The target is a RelE/ParE family toxin from a type II toxin-antitoxin system of Fangia hongkongensis, possibly just one domain of the protein: MIKTFKHKGLKQLWEHGVSRGVQQKHVEKLLSILTALDNISNEQEILTLFYRLRPHQLHGKRNSWALDVNGNWRLTFELIDGDVYIVDYRDYH

The starting binder is a 125-residue nanobody: QVQLVESGGGLVQAGGSLRLACIASGRGVSSLNRAWFRQAPGKEREFVAAIRWSGGSTYYGESVKGRFTISRDNAKNTVYLQMNRLKPEDTAVYFCAAGFLFDSVITSVSDVHFWGQGTQVTVSS

Predicted structure:
Amino acid sequence: MIKTFKHKGLKQLWEHGVSRGVQQKHVEKLLSILTALDNISNEQEILTLFYRLRPHQLHGKRNSWALDVNGNWRLTFELIDGDVYIVDYRDYH
Amino acid sequence: QVQLVESGGGLVQAGGSLRLACIASGRGVSSLNRAWFRQAPGKEREFVAAIRWSGGSTYYGESVKGRFTISRDNAKNTVYLQMNRLKPEDTAVYFCAAGFLFDSVITSVSDVHFWGQGTQVTVSS
């Protein structure tokens, strides 16, 4: 279950359906990813559900994951005891 | 949790038509890709049709292309399968399927994250 966000625009999208804080062309894909994150319970599900998004753990951080979403855009989060924390979405260019 | 419920199955004579419906419930269901699969007795589950969340692109298995039509009603979170010119070979349990797709369409069982309970379609000669 998603518990916390770092990205405020993504939080508004997930919790209230307000898309002003994200690019409109990303909204549908982001909602699909967030729905999947809300339904996972372990890291094996990260690897199987998101395999097309090149899931990988962040260097030196066991519980931290990154997904390649669009071009240089990445979604990051922490998975702790089946819950998802600190969801962020950034352009890494 | 996402749940899928099928309806519209039944007995029909060869050459006839049926329309299946699948209603989705749960948070985020409006952003899932949807598909139909079927399983005949003694066979593995096979892909029938898929519809992409955005753009509404449709895809069909070769055995049903030209005879079946997948469509959706986003306001009702419902996907339909219109099955025309039914043959005895179409006899199977039909399963509604949904998946979290991040640039692809559901075309195999490994792409599916949620299944419905299935609805029986029987085509008599």
């Amino acid at each position: 279950m998603i518990k916390t966000f770092k990205h405020k625009g993504l939080k508004q999208l997930w919790e209230h359906g307000v898309s002003r804080g994200v690019q409109q062309k990303h909204v549908e894909k982001l909602l699909s990813i967030l729905t999947a994150l809300d339904n996972i319970s372990n890291e094996q599900e990260i690897l199987t559900l998101f395999y097309r998004l090149r899931p990988h753990q962040l260097h030196g951080k066991r519980n931290s994951w990154a997904l390649d979403v669009n071009g240089n855009w990445r979604l990051t989060f922490e998975l702790i005891d089946g819950d998802v924390y600190i969801v962020d979405y950034r352009d890494y260019h | 949790q996402v749940q899928l419920v099928e309806s519209g199955g039944g007995l029909v004579q060869a050459g006839g038509s049926l329309r299946l419906a699948c209603i989705a419930s749960g948070r985020g269901v409006s952003s899932l890709n949807r598909a139909w699969f079927r399983q005949a007795p003694g066979k593995e589950r096979e892909f029938v049709a898929a519809i992409r969340w955005s753009g509404g692109s449709t895809y069909y298995g070769e055995s049903v292309k030209g005879r079946f039509t997948i469509s959706r009603d986003n306001a009702k979170n419902t996907v339909y399968l219109q099955m025309n010119r039914l043959k005895p070979e179409d006899t199977a349990v039909y399963f509604c399927a949904a998946g979290f797709l991040f640039d692809s369409v559901i075309t195999s069982v490994s792409d599916v994250h949620f299944w419905g309970q299935g609805t029986q379609v029987t085509v008599s000669s």

This design has no reliably predicted position on the toxin, so its contacts are unknown. Every structure and binding effect here is a model's estimate, and none has been measured. Residues are numbered sequentially along each chain, without an antibody numbering scheme. Mutations are always in the binder, and each variant is compared with the parent sequence, the best design so far.

Q: What does S31V+L101H do, putting a branched side chain in CDR1 and a polar ring in CDR3?

A: Predicted affinity is about the same. The variant has no settled position on the target either, and the parent sequence stays.

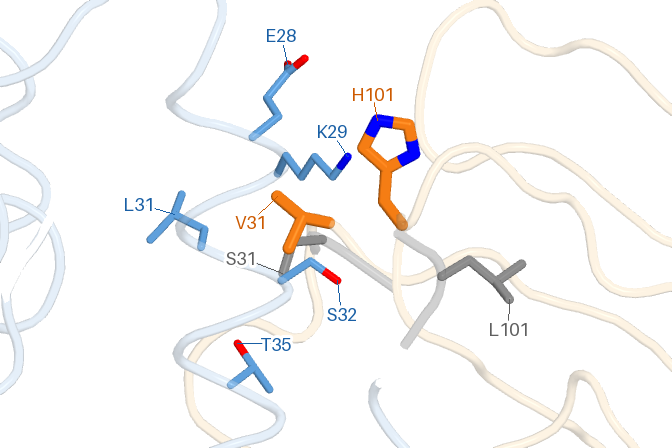
S31V+L101H near target Glu28, Lys29, Leu31, Ser32 and Thr35, with old side chains gray, new ones orange and target residues blue. Dashes in these pictures mark polar contacts in a single prediction; the description keeps to bonds found in a majority of the models.

Q: How does S54K+F102L fare, adding a positive charge to CDR2 and replacing a CDR3 ring with leucine?

A: The pair is predicted to be tolerated, without benefit. Docking remains uncertain, and neither mutation is kept.

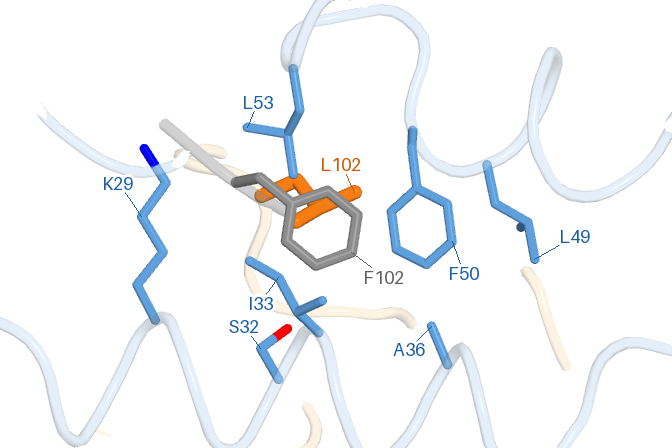
F102L with target Lys29, Ile33, Leu49, Phe50 and Leu53.

Q: What about F100Y, which adds a hydroxyl to a CDR3 ring?

A: It is expected to make little difference and is set aside. The extra hydrogen-bonding group brings no defined interface.

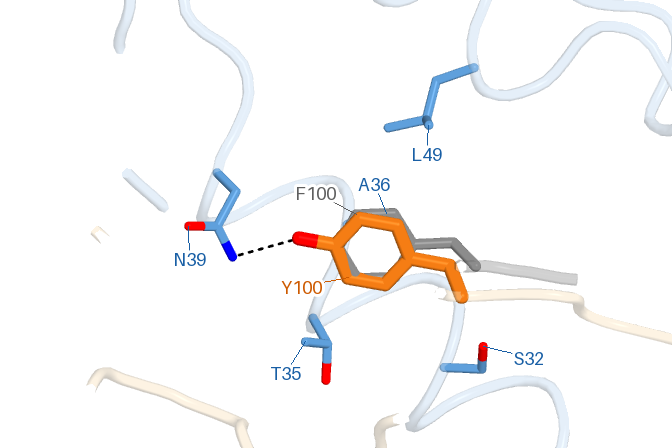
F100Y with target Thr35, Ala36, Asn39 and Leu49.

Q: What happens when F102Y+S104R gives CDR3 a hydroxylated ring and a positive charge?

A: Predicted binding stays roughly level, with the nanobody's placement still unresolved. The parent sequence is unchanged.

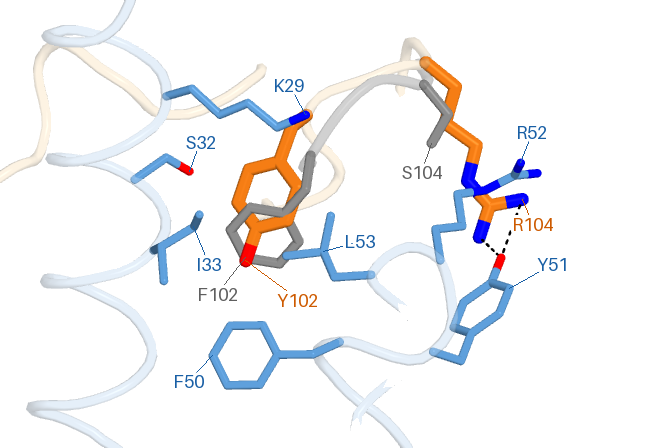
F102Y+S104R with target Lys29, Ile33, Phe50, Tyr51 and Arg52.

Q: F100S+F114L removes two aromatic rings from CDR3. What follows?

A: Predicted affinity falls, and the pair is dropped. Losing hydrophobic surface may be the cost, but there are no trustworthy contacts to check this against.

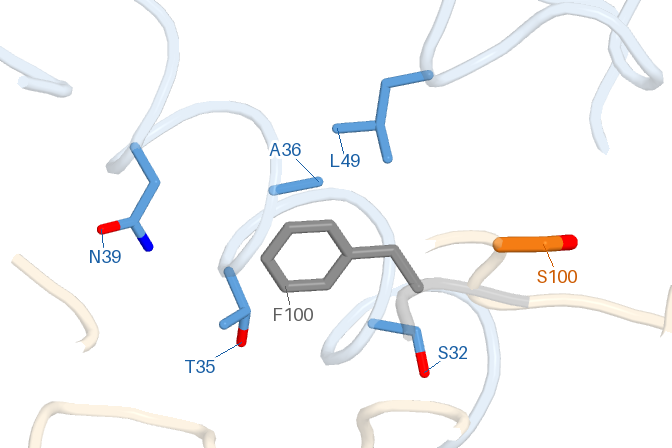
F100S with target Thr35, Ala36, Asn39 and Leu49.

Q: How does R27W+F102D do, trading a CDR1 charge for a ring and a CDR3 ring for an acid?

A: This is a poorer predicted binder and is discarded. With no dependable model of the complex, the cause is unclear.

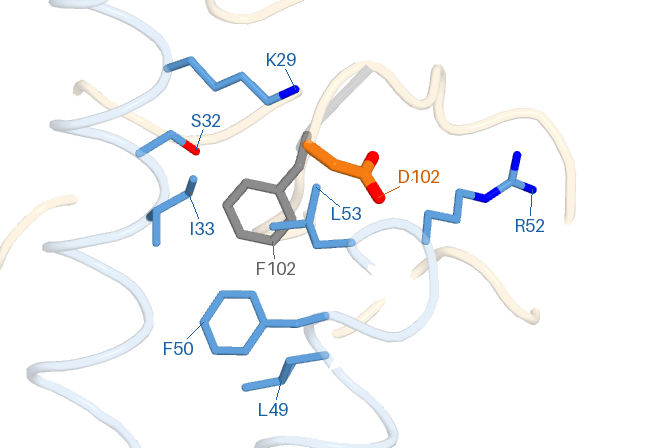
F102D with target Lys29, Ile33, Phe50, Arg52 and Leu53.

Q: What if F102S makes that CDR3 position small and polar?

A: The mutation is predicted to be neutral and is not kept. The ring seems to contribute little while the binder lacks a defined position.

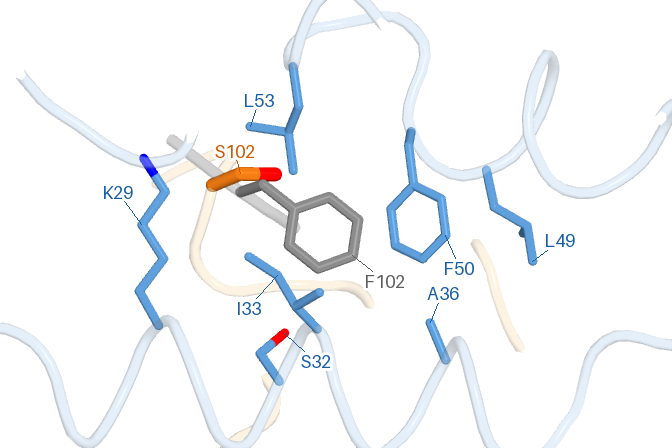
F102S with target Lys29, Ile33, Leu49, Phe50 and Leu53.

Q: What does S104R do to CDR3 by itself?

A: Predicted affinity hardly moves, as when it accompanied F102Y. Docking is still ambiguous, and the starting design remains the parent sequence.

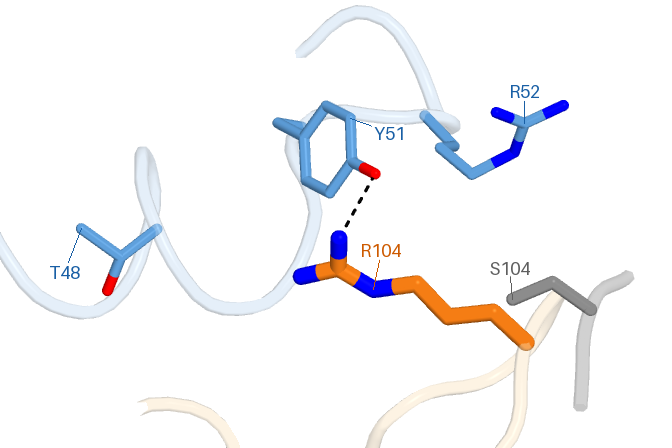
S104R with target Thr48, Tyr51 and Arg52.

Q: F100L+L101A shrinks two neighboring CDR3 side chains while keeping them nonpolar. How does it fare?

A: Predicted affinity rises sharply, and this becomes the parent sequence. The nanobody now docks convincingly against a helical surface. Binder Leu100 rests on target Thr35, Ala36, Asn39 and Leu49, and binder Ala101 also meets Leu49. A slimmer loop probably fits closer to the helices, though the credit cannot be divided between the mutations.

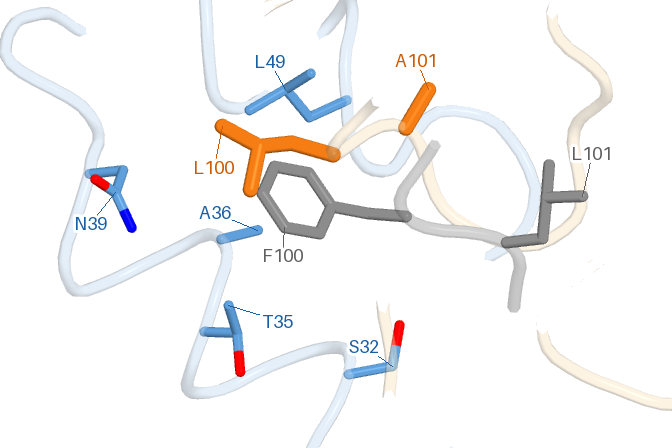
F100L+L101A with target Ser32, Thr35, Ala36, Asn39 and Leu49.

Q: Binder Leu32, in CDR1, only grazes target Thr35, while Leu100 fills the patch just described. What does L32A+L100Y do?

A: It is expected to hurt and is not kept. Binder Ala32 makes no lasting contact, while Tyr100 touches target Ala36 and Leu49 and hydrogen-bonds to Asn39. The nanobody shifts, gaining a salt bridge to target Glu28 but losing CDR1's packing on Trp14 and backbone bond to Thr35. The new contacts apparently fail to repay those losses.

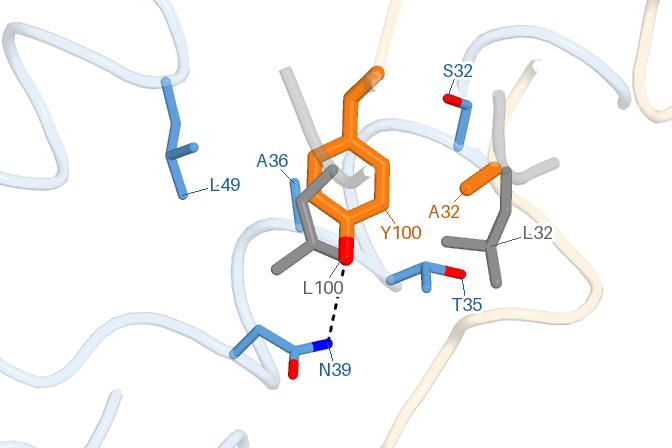
L32A+L100Y with target Ser32, Thr35, Ala36, Asn39 and Leu49.

Q: Binder Phe102 lies against target Lys29, Ser32, Ile33 and Leu53, and bonds backbone to backbone with Leu49. How does L100N+F102Y affect it and the Leu100 patch?

A: The pair is predicted to be severely damaging and is rejected. The defined docking disappears. Both mutations bring polar groups into largely nonpolar packing, where shedding water is probably costly.

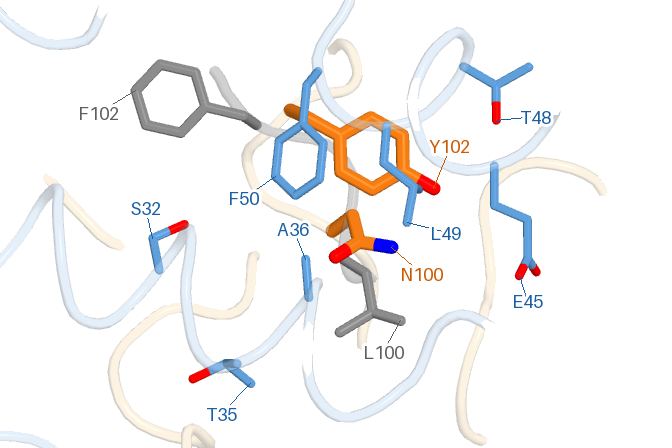
L100N+F102Y laid onto the earlier design's pose, with target Thr35, Ala36, Leu49 and Phe50.

Q: G55D+L100F changes a CDR2 glycine with no steady contact and restores the ring at the Leu100 patch. What results?

A: Predicted affinity falls, so the parent sequence stands. Binder Asp55 stays clear of the target, and Phe100 touches target Thr35, Ala36 and Leu49. New hydrogen bonds form elsewhere, but binder Ala101 loses Leu49, and binder Trp53 loses target Glu28 and Ser32. The ring may displace its neighbors. Still, this variant docks with Phe100, hinting that L101A mattered earlier.

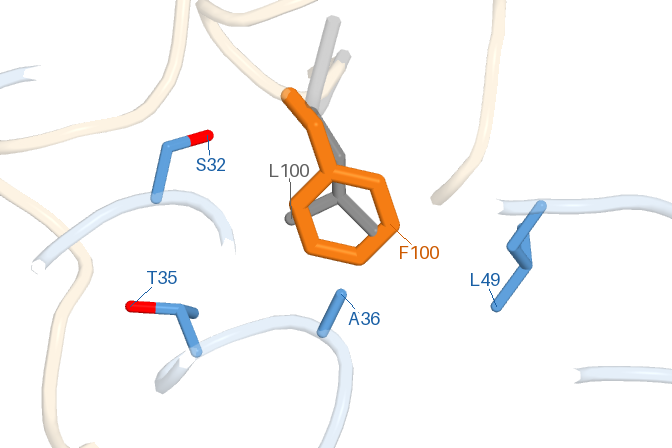
L100F with target Ser32, Thr35, Ala36 and Leu49, the old binder laid onto the new pose.

Q: Binder Phe102 packs around target Ile33, and Phe114 brushes target Asn39. What does F102R+F114Y do?

A: It is a much poorer predicted binder, no longer docks reliably, and is dropped. Arginine may be repelled by nearby target Lys29 and Arg52, although F114Y could contribute.

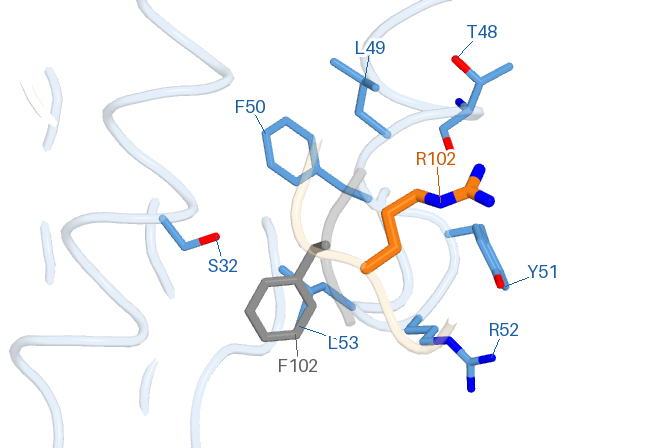
F102R laid onto the earlier design's pose, with target Leu49, Phe50, Arg52 and Leu53.

Q: Binder Gly28, in CDR1, bonds through its backbone to target Thr35. What happens when G28S+F114L alters it along with the light contact on target Asn39?

A: Predicted affinity drops steeply, the docking becomes uncertain, and the pair is discarded. Glycine may permit a backbone shape or close approach that serine cannot, but the lost ring could also be responsible.

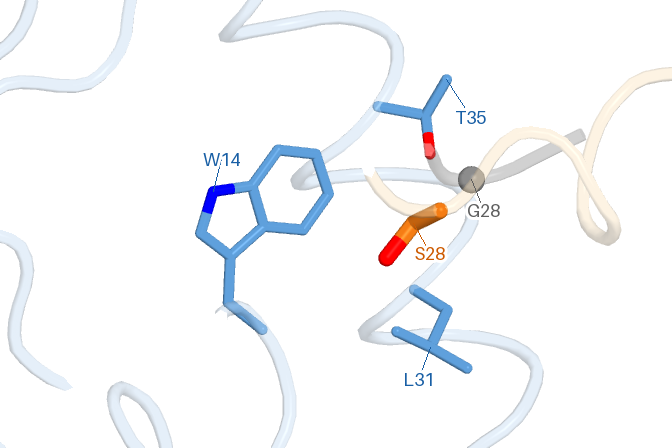
G28S with target Trp14, Leu31 and Thr35.

Q: What does F102L do alone, replacing the ring that touches target Lys29, Ser32, Ile33 and Leu53?

A: It is predicted to be advantageous and joins the parent sequence. Binder Leu102 lies against target Lys29 and Arg52, whose long carbon stems can suit a nonpolar partner. The nanobody shifts: its Leu100 leaves target Thr35 and Ala36, its Leu32 settles on target Ser32 and Thr35, and its Val2 backbone bonds to Asn39. This reseating may explain the gain. The same mutation showed no benefit alongside S54K, so context seems to matter.

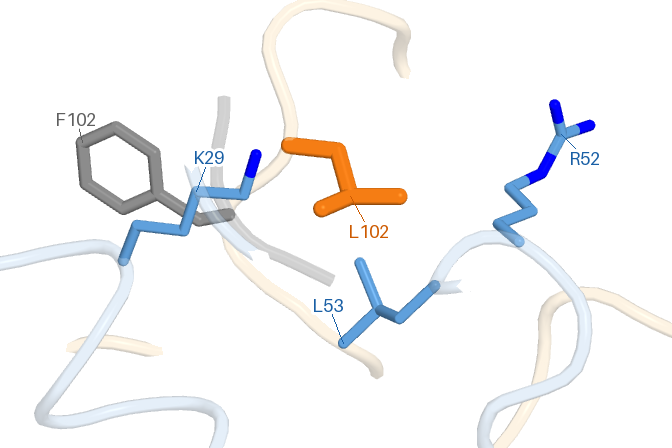
F102L with target Lys29, Arg52 and Leu53, the old binder laid onto the new pose.

Q: Binder Gly55 has no regular contact, while His113 in CDR3 touches target Ala36, Leu49 and Phe50 and bonds to the Leu49 backbone. How does G55S+H113N fare?

A: Predicted affinity rises, and both mutations are carried forward. Binder Ser55 stays off the target, and Asn113 touches only Leu49. Binder Leu100 gains target Ser32, while contacts with target Glu28 and Tyr51 are lost. These changes do not readily explain the improvement.

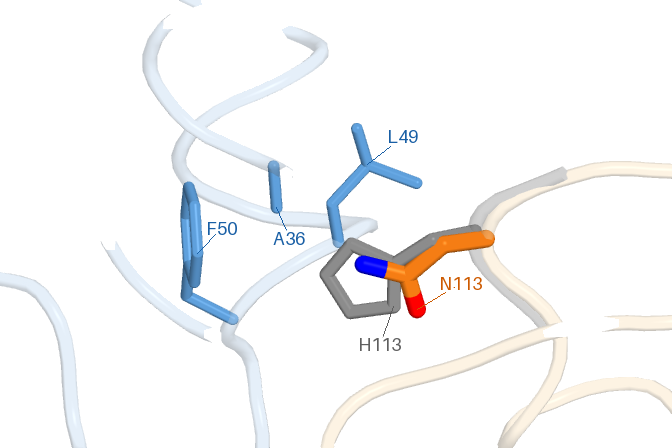
H113N with target Ala36, Leu49 and Phe50.

Q: Binder Ser31 touches target Leu31 and Ser32, bonding to the Leu31 backbone and to Thr35. Binder Val105, in CDR3, has no steady partner. What does S31N+V105R do?

A: The pair is expected to help and enters the parent sequence. Binder Asn31 keeps the Leu31 packing and Thr35 bond, while Arg105 finds no partner. Binder Asn113 gains a bond to the target Leu49 backbone, and Ser110 lets go of target Tyr51. The amide seems compatible with this partly polar spot, but neither mutation is isolated.

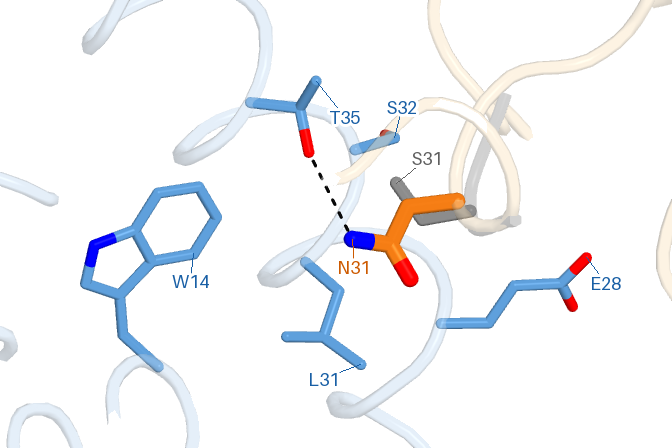
S31N with target Trp14, Glu28, Leu31, Ser32 and Thr35.

Q: In CDR3, Asp111 forms a salt bridge with target Arg52, and Phe114 now rests on target Ala36 and Asn39. What follows from D111S+F114L?

A: Predicted affinity falls a long way, and the parent sequence is retained. Binder Ser111 loses contact, and Leu114 scarcely reaches Asn39. The nanobody moves, also breaking its Asn31 bond to target Thr35 and its salt bridge to target Glu28. Removing a charge pair and a ring together probably unseats it.

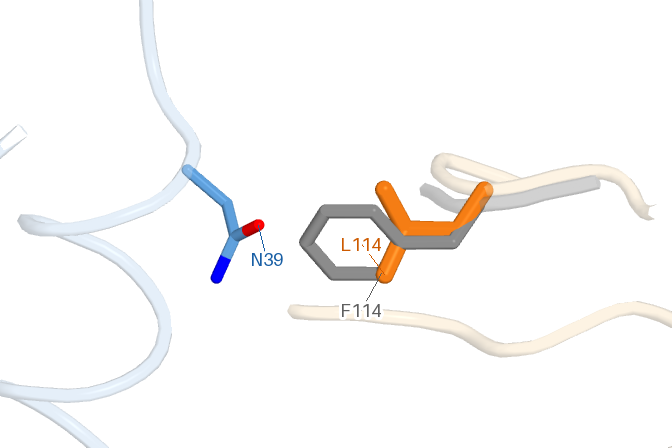
F114L with target Asn39, the old binder laid onto the new pose.

Q: Binder Asn31 touches target Leu31 and bonds to Thr35, while binder Leu32 packs against target Ser32 and Thr35. How does N31R+L32M do?

A: It is expected to hurt badly and is not kept. Binder Arg31 touches Leu31 and Thr35 without the hydrogen bond, and Met32 only skims Thr35 and Asn39. As the nanobody shifts, its Arg27 trades a bond to target Trp14 for a salt bridge with Asp38, and its Val2 loses Asn39. The longer side chains probably fit poorly against the helix.

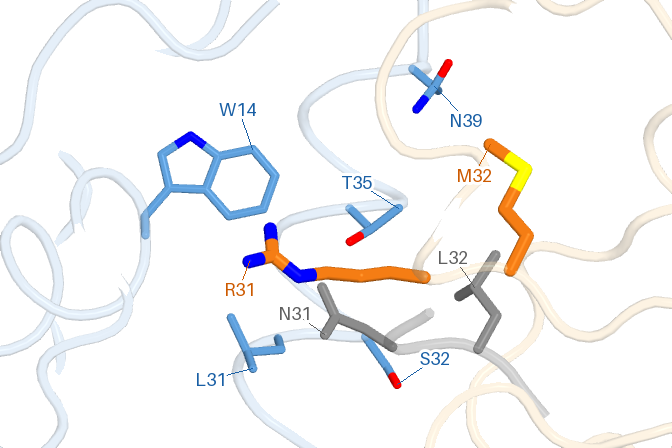
N31R+L32M with target Trp14, Leu31, Ser32, Thr35 and Asn39.

The best design overall carries S31N+G55S+F100L+L101A+F102L+V105R+H113N. It is a far better predicted binder than the start, with a confidently modelled interface: QVQLVESGGGLVQAGGSLRLACIASGRGVSNLNRAWFRQAPGKEREFVAAIRWSSGSTYYGESVKGRFTISRDNAKNTVYLQMNRLKPEDTAVYFCAAGLALDSRITSVSDVNFWGQGTQVTVSS

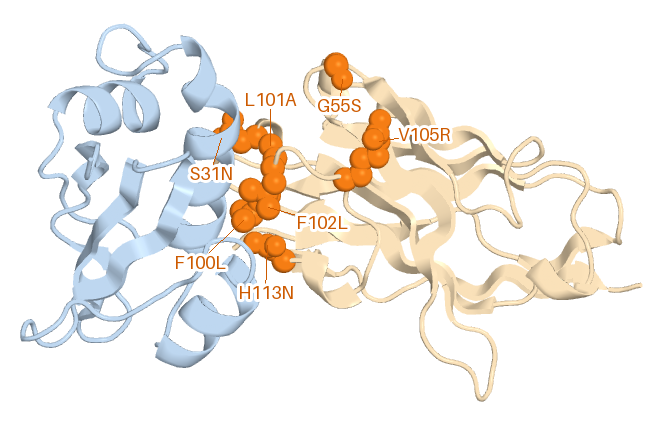
The whole final complex, with the target pale blue, the binder pale orange and side chains that differ from the start as orange spheres.

The predictions favor compact, nonpolar side chains in CDR3 against the target helix running from Glu28 to Asn39 and the region around Phe50. Binder Leu100 covers target Ser32, Ile33 and Phe50. Binder Ala101 touches target Glu28 and bonds through its backbone to Ser32, and Leu102 lies on target Lys29 and Arg52. Further along, binder Asn113 bonds to the target Leu49 backbone, and the Phe114 ring covers Ala36 and Asn39.

In CDR1, they favor Gly28 and a short polar residue at 31, both bonding to target Thr35, with leucine beside them at 32. Binder Arg27 holds target Trp14, and framework Val2 holds target Asn39. Complementary charges complete the site: binder Asp111 pairs with target Arg52, and binder Arg52 pairs with target Glu28, which also bonds to binder Ser54.

Once the binder is docked, the predictions argue against aromatic or polar residues at its position 100, tyrosine or arginine at 102, longer side chains at 31 and 32, and giving up Gly28, Asp111 or Phe114. All of these cautions come from paired mutations, so the cost of each alone remains uncertain.